Mutating a minibinder against SdhE

The target was the FAD assembly factor SdhE from Alphaproteobacteria.

Target sequence: MDDRRKKLKFRAWRRGFREIDLILGGFADRYLAELDETSLDAFEALLDAQDQEVYEWVTEQAPAPREYDTPVLASIRAFRFELTAKSD

Starting binder sequence: MSEEDREDRRLLEEIARILEEEFGGNPEVRSFARLIRRLIRDPRNLRKAYDVAAAAILIVKANYGANSEAARRLARLLEELMERLRRRAQ

Structure prediction before any mutation:
């Protein structure tokens, strides 16, 4: 895993907000190594945004602005859906 | 079910069909394709099915690249569905 991906994985786990840490960090652990550069750019943009807003987009409490409304965000929502479905 | 729901369902079914037919040798892709088909039975799950489709296509691109005709078709279908869902959310 290259330095960019290592740094993004570290950032995904160090948000200081437990639920978003589990979602973004868990997504990064599973998929980050496999993302292409365009998807990495989209993921990095989410890490640069405000954590509370990202949480609201991922949990569908608010619509994401167009610049963040990407297939990567959709994939993170699917990852979170799978997590909650399996806890049953 | 609205005509918009019916069209969104058709696009998702086409995505699921391509995923299973072209990439179904991959068990994760096959599982996602089948989940999409189950979800779209109920129009209330169309957004969830879109999210699952995005995840499956990301896996396809990661494992097989984006350049095959099937992968390009999947990308176009997902983009069309994304724009349709954005319009409905407005």
């Amino acid at each position: 895993m290259d330095d960019r991906r290592k740094k993004l994985k570290f950032r995904a786990w160090r948000r200081g907000f437990r639920e978003i840490d589990l979602i973004l960090g868990g997504f990064a652990d599973r998929y980050l190594a496999e993302l292409d550069e365009t998807s990495l750019d989209a993921f990095e943009a989410l890490l640069d945004a405000q954590d509370q807003e990202v949480y609201e987009w991922v949990t569908e409490q608010a619509p994401a602005p167009r610049e963040y409304d990407t297939p990567v965000l959709a994939s993170i929502r699917a990852f979170r859906f799978e997590l909650t479905a399996k806890s049953d | 079910m609205s005509e918009e729901d019916r069209e969104d369902r058709r696009l998702l079914e086409e995505i699921a069909r391509i995923l299973e037919e072209e990439f179904g040798g991959n068990p994760e892709v096959r599982s996602f394709a089948r989940l999409i088909r189950r979800l779209i039975r109920d129009p209330r799950n169309l957004r969830k099915a879109y999210d699952v489709a995005a995840a499956a296509i990301l896996i396809v691109k990661a494992n097989y690249g984006a350049n095959s005709e099937a992968a390009r078709r999947l990308a176009r279908l997902l983009e069309e569905l994304m724009e349709r869902l954005r319009r409905r959310a407005q």

Nothing was measured at the bench: all the structures and effects on binding described here were computed.

The first step was D51P, in the binder's third helix. D51 lay against target A74, R77 and A78 and formed a salt bridge with R77, although it also sat near the like charge of target E60. The mutant ranked far worse than the starting sequence and could not be placed reliably on the target. Proline removes the charge and lacks the amide hydrogen that a helix needs, so both the salt bridge and the local backbone probably suffered.

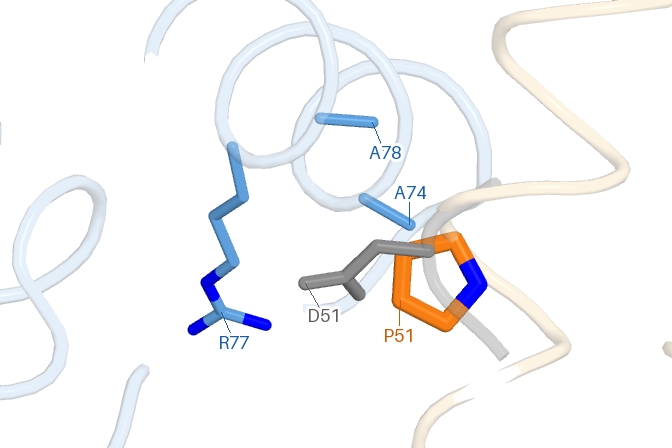
D51P beside target A74, R77 and A78, with the old side chain in gray, the new one in orange and the target's residues in blue. Here and below, any dashes link polar atoms that lie close in one sampled model; the discussion ignores those that don't recur across predictions.

Step two, R86M, moved to the fourth helix. R86 made a salt bridge with target D69, donated a hydrogen bond to that residue's backbone, and rested against target R66 despite their shared charge. Predicted affinity fell sharply. No dependable bound structure emerged. Methionine keeps much of arginine's length but none of its charge or hydrogen-bond donors, so the hold on D69 seemed to matter more than any repulsion from R66.

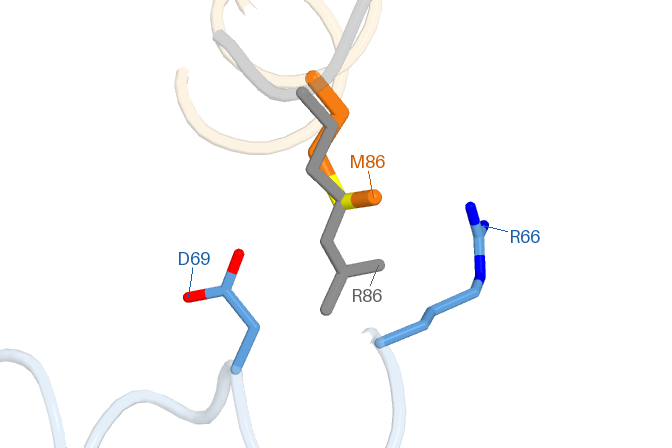
R86M with target R66 and D69.

Step three combined D51N+K61H, both in the third helix. Each original residue formed a salt bridge, D51 with target R77 and K61 with target D36. This pair scored below the parent sequence, and its position on the target was uncertain. Asparagine is about the size of aspartate but neutral, and histidine is shorter than lysine and mostly uncharged. Weakening both ion pairs was a plausible cause, though their shares could not be separated.

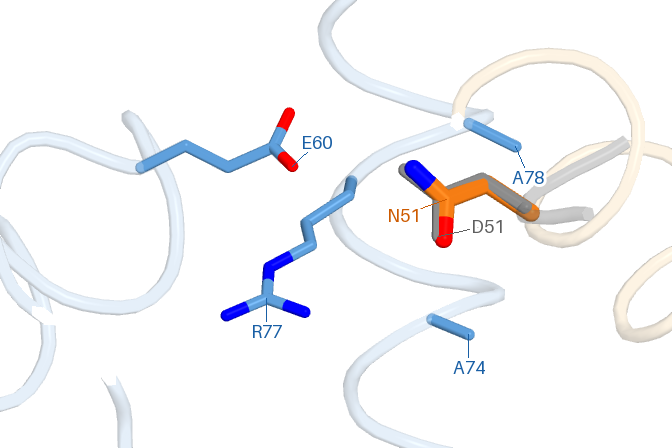
D51N with target E60, A74, R77 and A78.

In step four, D51L+A62N changed the aspartate facing target R77 and an alanine farther along the same helix, which touched target E34. The combination was predicted to be strongly deleterious. There was no trustworthy complex to inspect. Leucine might have packed against the target's alanines but could not pair with R77, and asparagine may have crowded E34. Either could have accounted for the loss.

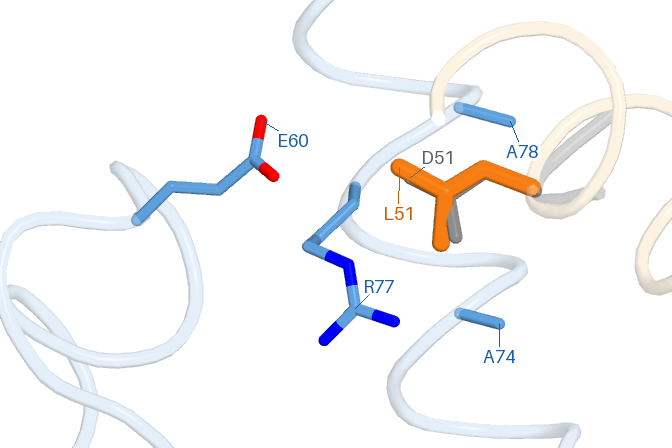
D51L overlaid on the parent sequence's pose, with target E60, A74, R77 and A78.

Step five was A55L+M82Y. A55, in the third helix, sat against target S75 and shared a backbone hydrogen bond with it, while M82, in the fourth, only grazed target D69 and P71. The variant ranked worse than the parent sequence, with no well-defined binding mode. Both mutations added bulk. An alanine so close to the opposing helix may have had little room to grow, but the tyrosine could also have been responsible.

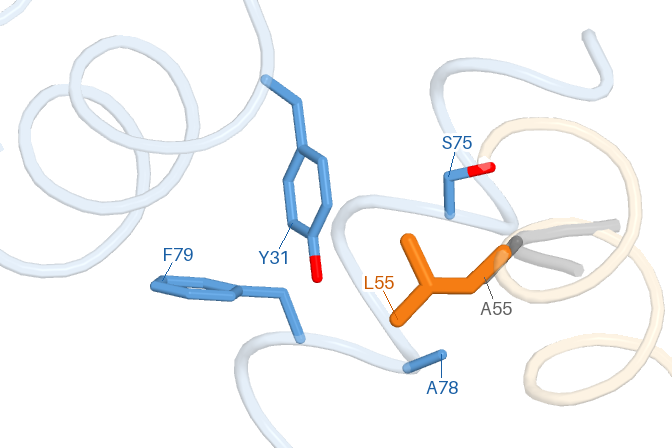
A55L with target Y31, S75, A78 and F79.

Step six introduced K48A+Y50F early in the third helix, where K48 leaned on target F81 and Y50 on target A74. It scored far below the parent sequence, and the binder's placement became unreliable. Lysine's methylene groups can cover an aromatic ring that alanine cannot reach, so lost packing on F81 was one possible reason. Removal of the tyrosine hydroxyl was not tested separately.

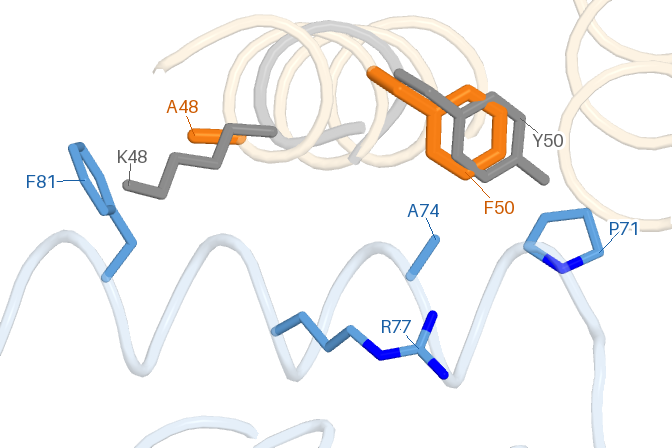
K48A+Y50F with target P71, A74, R77 and F81.

Step seven, E28R+L35A, altered the second helix. E28 was hydrogen-bonded to target Y31, and the binder's L35 had no consistent contact with the target. The pair was predicted to be neutral, and the parent sequence was retained. R28 formed a salt bridge with target E34, while A35 still had no regular partner. One polar contact had apparently been traded for another of similar value, even with the charge reversed.

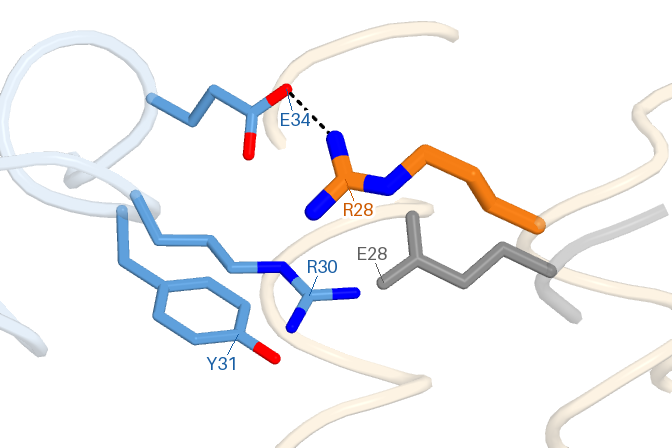
E28R with target R30, Y31 and E34.

In step eight, E28F alone replaced the glutamate that bonded to target Y31. Predicted affinity dropped steeply, and no convincing complex was obtained. Phenylalanine could in principle stack on a tyrosine, but it offers neither glutamate's hydrogen bond nor arginine's salt bridge. The position seemed to call for a polar tip.

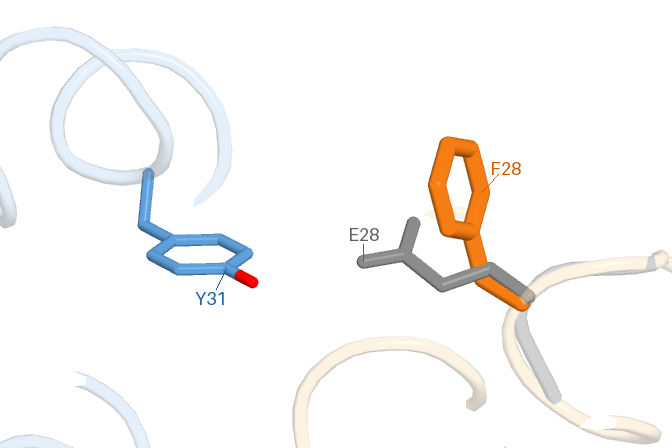
E28F superimposed on the parent sequence's pose, with target Y31.

Step nine was L58K, at a third-helix leucine that made hydrophobic contact with the target's L35. The mutation was predicted to be highly deleterious and left the docking unresolved. The likely cost was putting a charged amine into a nonpolar patch, where it would have had to shed water with little in return.

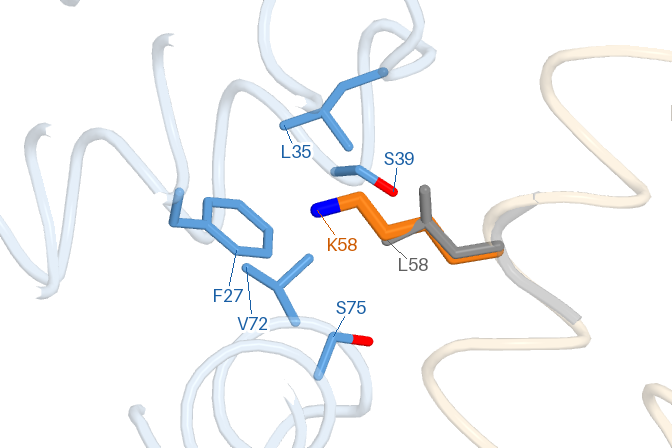
L58K overlaid on the parent sequence's pose, with target F27, L35, S39, V72 and S75.

Step ten paired D51Y+A54V, about a helical turn apart. D51 held its salt bridge to target R77 between A74 and A78, and A54 met the ring of target P71. The variant ranked far worse than the parent sequence, with no clear bound arrangement. Loss of the acid again offered an explanation, possibly compounded by larger side chains where the helices ran close together.

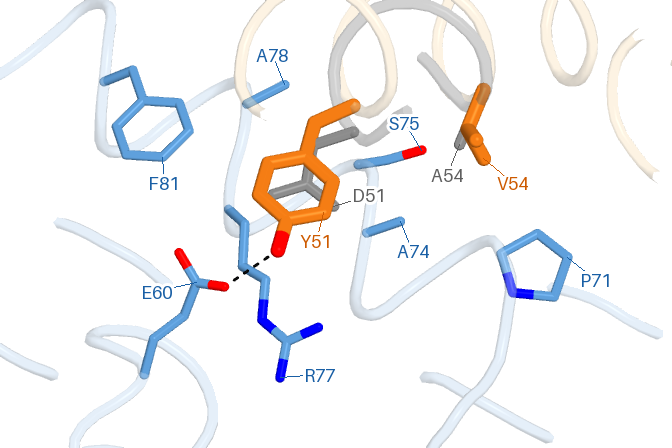
D51Y+A54V with target E60, P71, A74, S75, R77, A78 and F81.

Step eleven was L58V+N63H, both in the third helix. L58 touched the target's L35, and N63 had no lasting contact across the interface. This variant ranked better and became the parent sequence. V58 now rested on target P71, while H63 lay against target E34 and hydrogen-bonded to it. Valine kept position 58 nonpolar, as lysine had not, and histidine brought an idle position into the interface. Either or both could have supplied the gain.

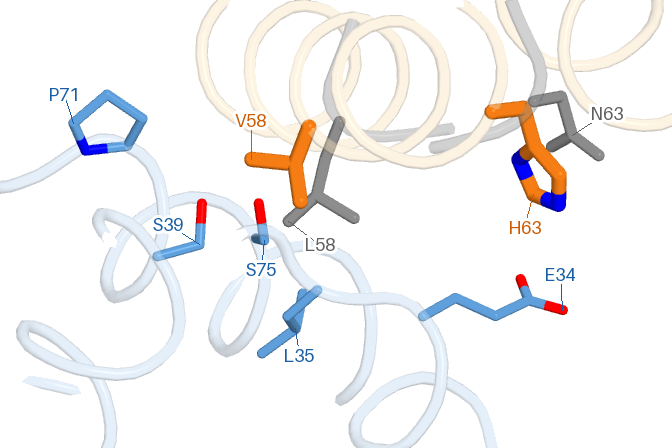
L58V+N63H with target E34, L35, S39, P71 and S75.

On that background, step twelve tested D51S, at the aspartate still paired with target R77 and close to target E60. It scored far below the new parent sequence and could not be docked with confidence. Serine adds no bulk and does not disrupt a helix as proline does, so this was the clearest sign that the carboxylate itself mattered. Any relief of repulsion from E60 apparently fell well short of replacing the salt bridge and its surrounding packing.

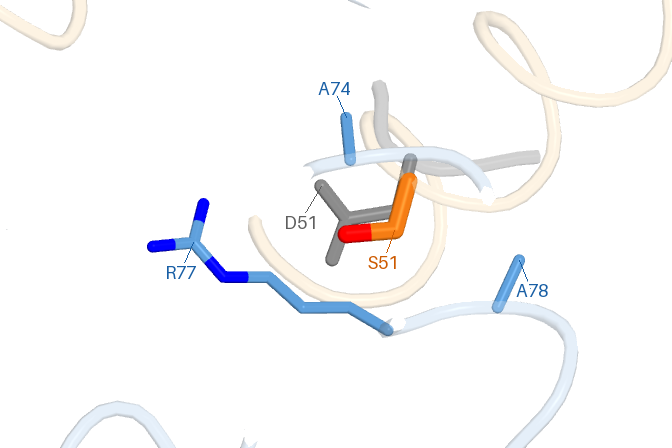
D51S with target A74, R77 and A78.

Step thirteen was E28D+L35H. In this parent sequence, E28 formed a salt bridge with target R30 as well as touching and hydrogen-bonding to target Y31, and the binder's L35 brushed target F81 and E82. A large fall in predicted affinity followed, with no reliable geometry for the complex. Aspartate keeps the charge but is one methylene shorter and may not have reached its partners. A polar histidine near F81 could equally have done harm.

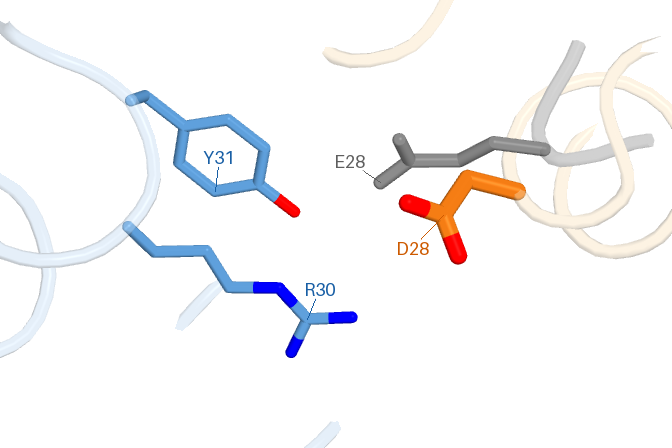
E28D with target R30 and Y31.

In step fourteen, K61R replaced the lysine that formed a salt bridge with target D36. Predicted affinity rose, and the mutation was carried forward with L58V+N63H. R61 preserved the salt bridge and also lay against D36. Because this was a single mutation, the gain belonged to the arginine, probably because its broad guanidinium group engaged the aspartate more fully than lysine's amine had.

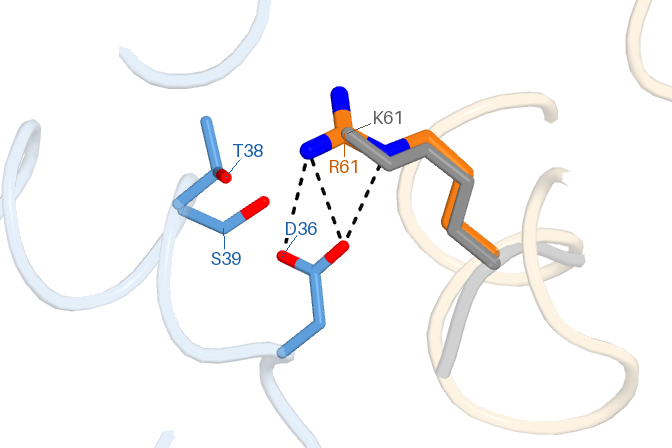
K61R with target D36, T38 and S39.

Step fifteen, A54I+A62N, changed two third-helix alanines, A54 against target P71 and A62 against target E34. It ranked far worse than the parent sequence, and its binding mode was undetermined. Every variant that enlarged either alanine had now fared badly, which suggested tight spaces at these sites. Neither had been mutated alone, however, so that reading remained tentative.

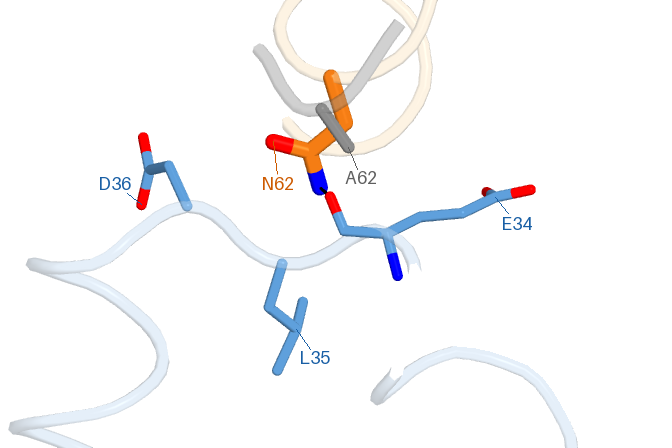
A62N with target E34, L35 and D36.

Step sixteen was F32K+Y50N. F32, in the second helix, made only glancing contact with target Y31 and E82, while Y50 sat on target A74. The pair was predicted to be beneficial and was kept. K32 formed a salt bridge with target E82, N50 had no persistent target contact, and elsewhere binder M82 gained packing against target T70. The new ion pair was an appealing explanation, though neither mutation was isolated. The ring at position 50 was evidently dispensable in this setting.

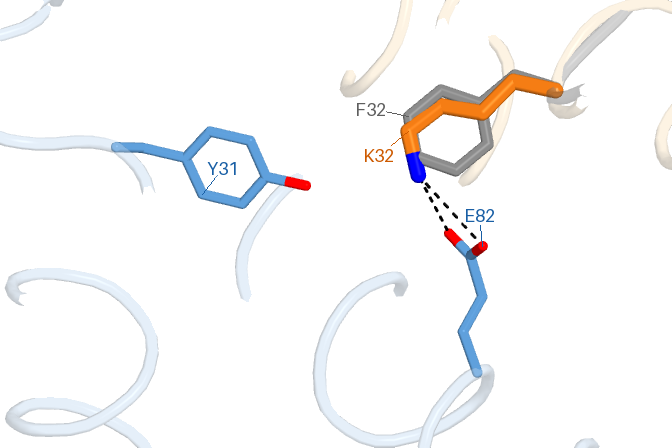
F32K with target Y31 and E82.

The best design overall therefore carried F32K+Y50N+L58V+K61R+N63H. It ranked far better than the starting sequence, and its interface was predicted with confidence.

Final binder sequence: MSEEDREDRRLLEEIARILEEEFGGNPEVRSKARLIRRLIRDPRNLRKANDVAAAAIVIVRAHYGANSEAARRLARLLEELMERLRRRAQ

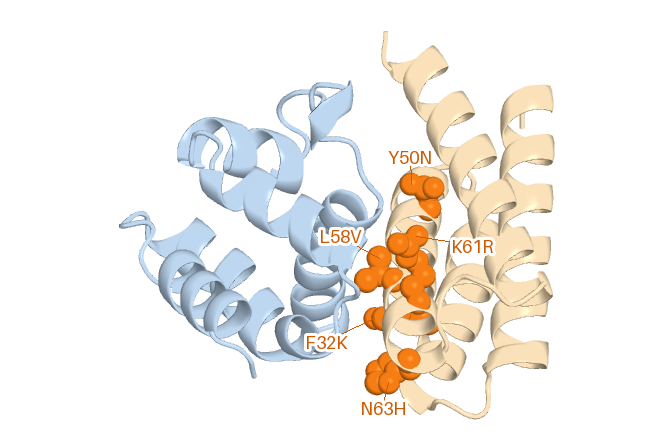
The whole final complex, with the target in pale blue, the binder in pale orange and the side chains that differ from the start as orange spheres.

Taken together, the predictions favored a binder whose third helix laid compact, nonpolar side chains on SdhE: A54 and V58 on target P71, A55 on target S75, I59 on target Y31 and A62 on target E34. Binder L39 and K48 covered target F81, and binder L78 and M82 lay along target D69, T70 and P71. Around this packing, they favored matched charges. The best-supported choices were aspartate at 51 for target R77, arginine at 86 for target D69 and arginine at 61 for target D36. Position 28 did best with a long polar side chain, such as glutamate reaching target R30 and Y31. Histidine at 63 for target E34 and lysine at 32 for target E82 were favored too, although only as members of pairs.

The predictions argued against removing the charge at binder positions 51 or 86, putting lysine at 58, or putting phenylalanine at 28. Less certainly, because the mutations came in pairs, they also disfavored shortening E28 or K48 and enlarging the alanines at 54, 55 and 62.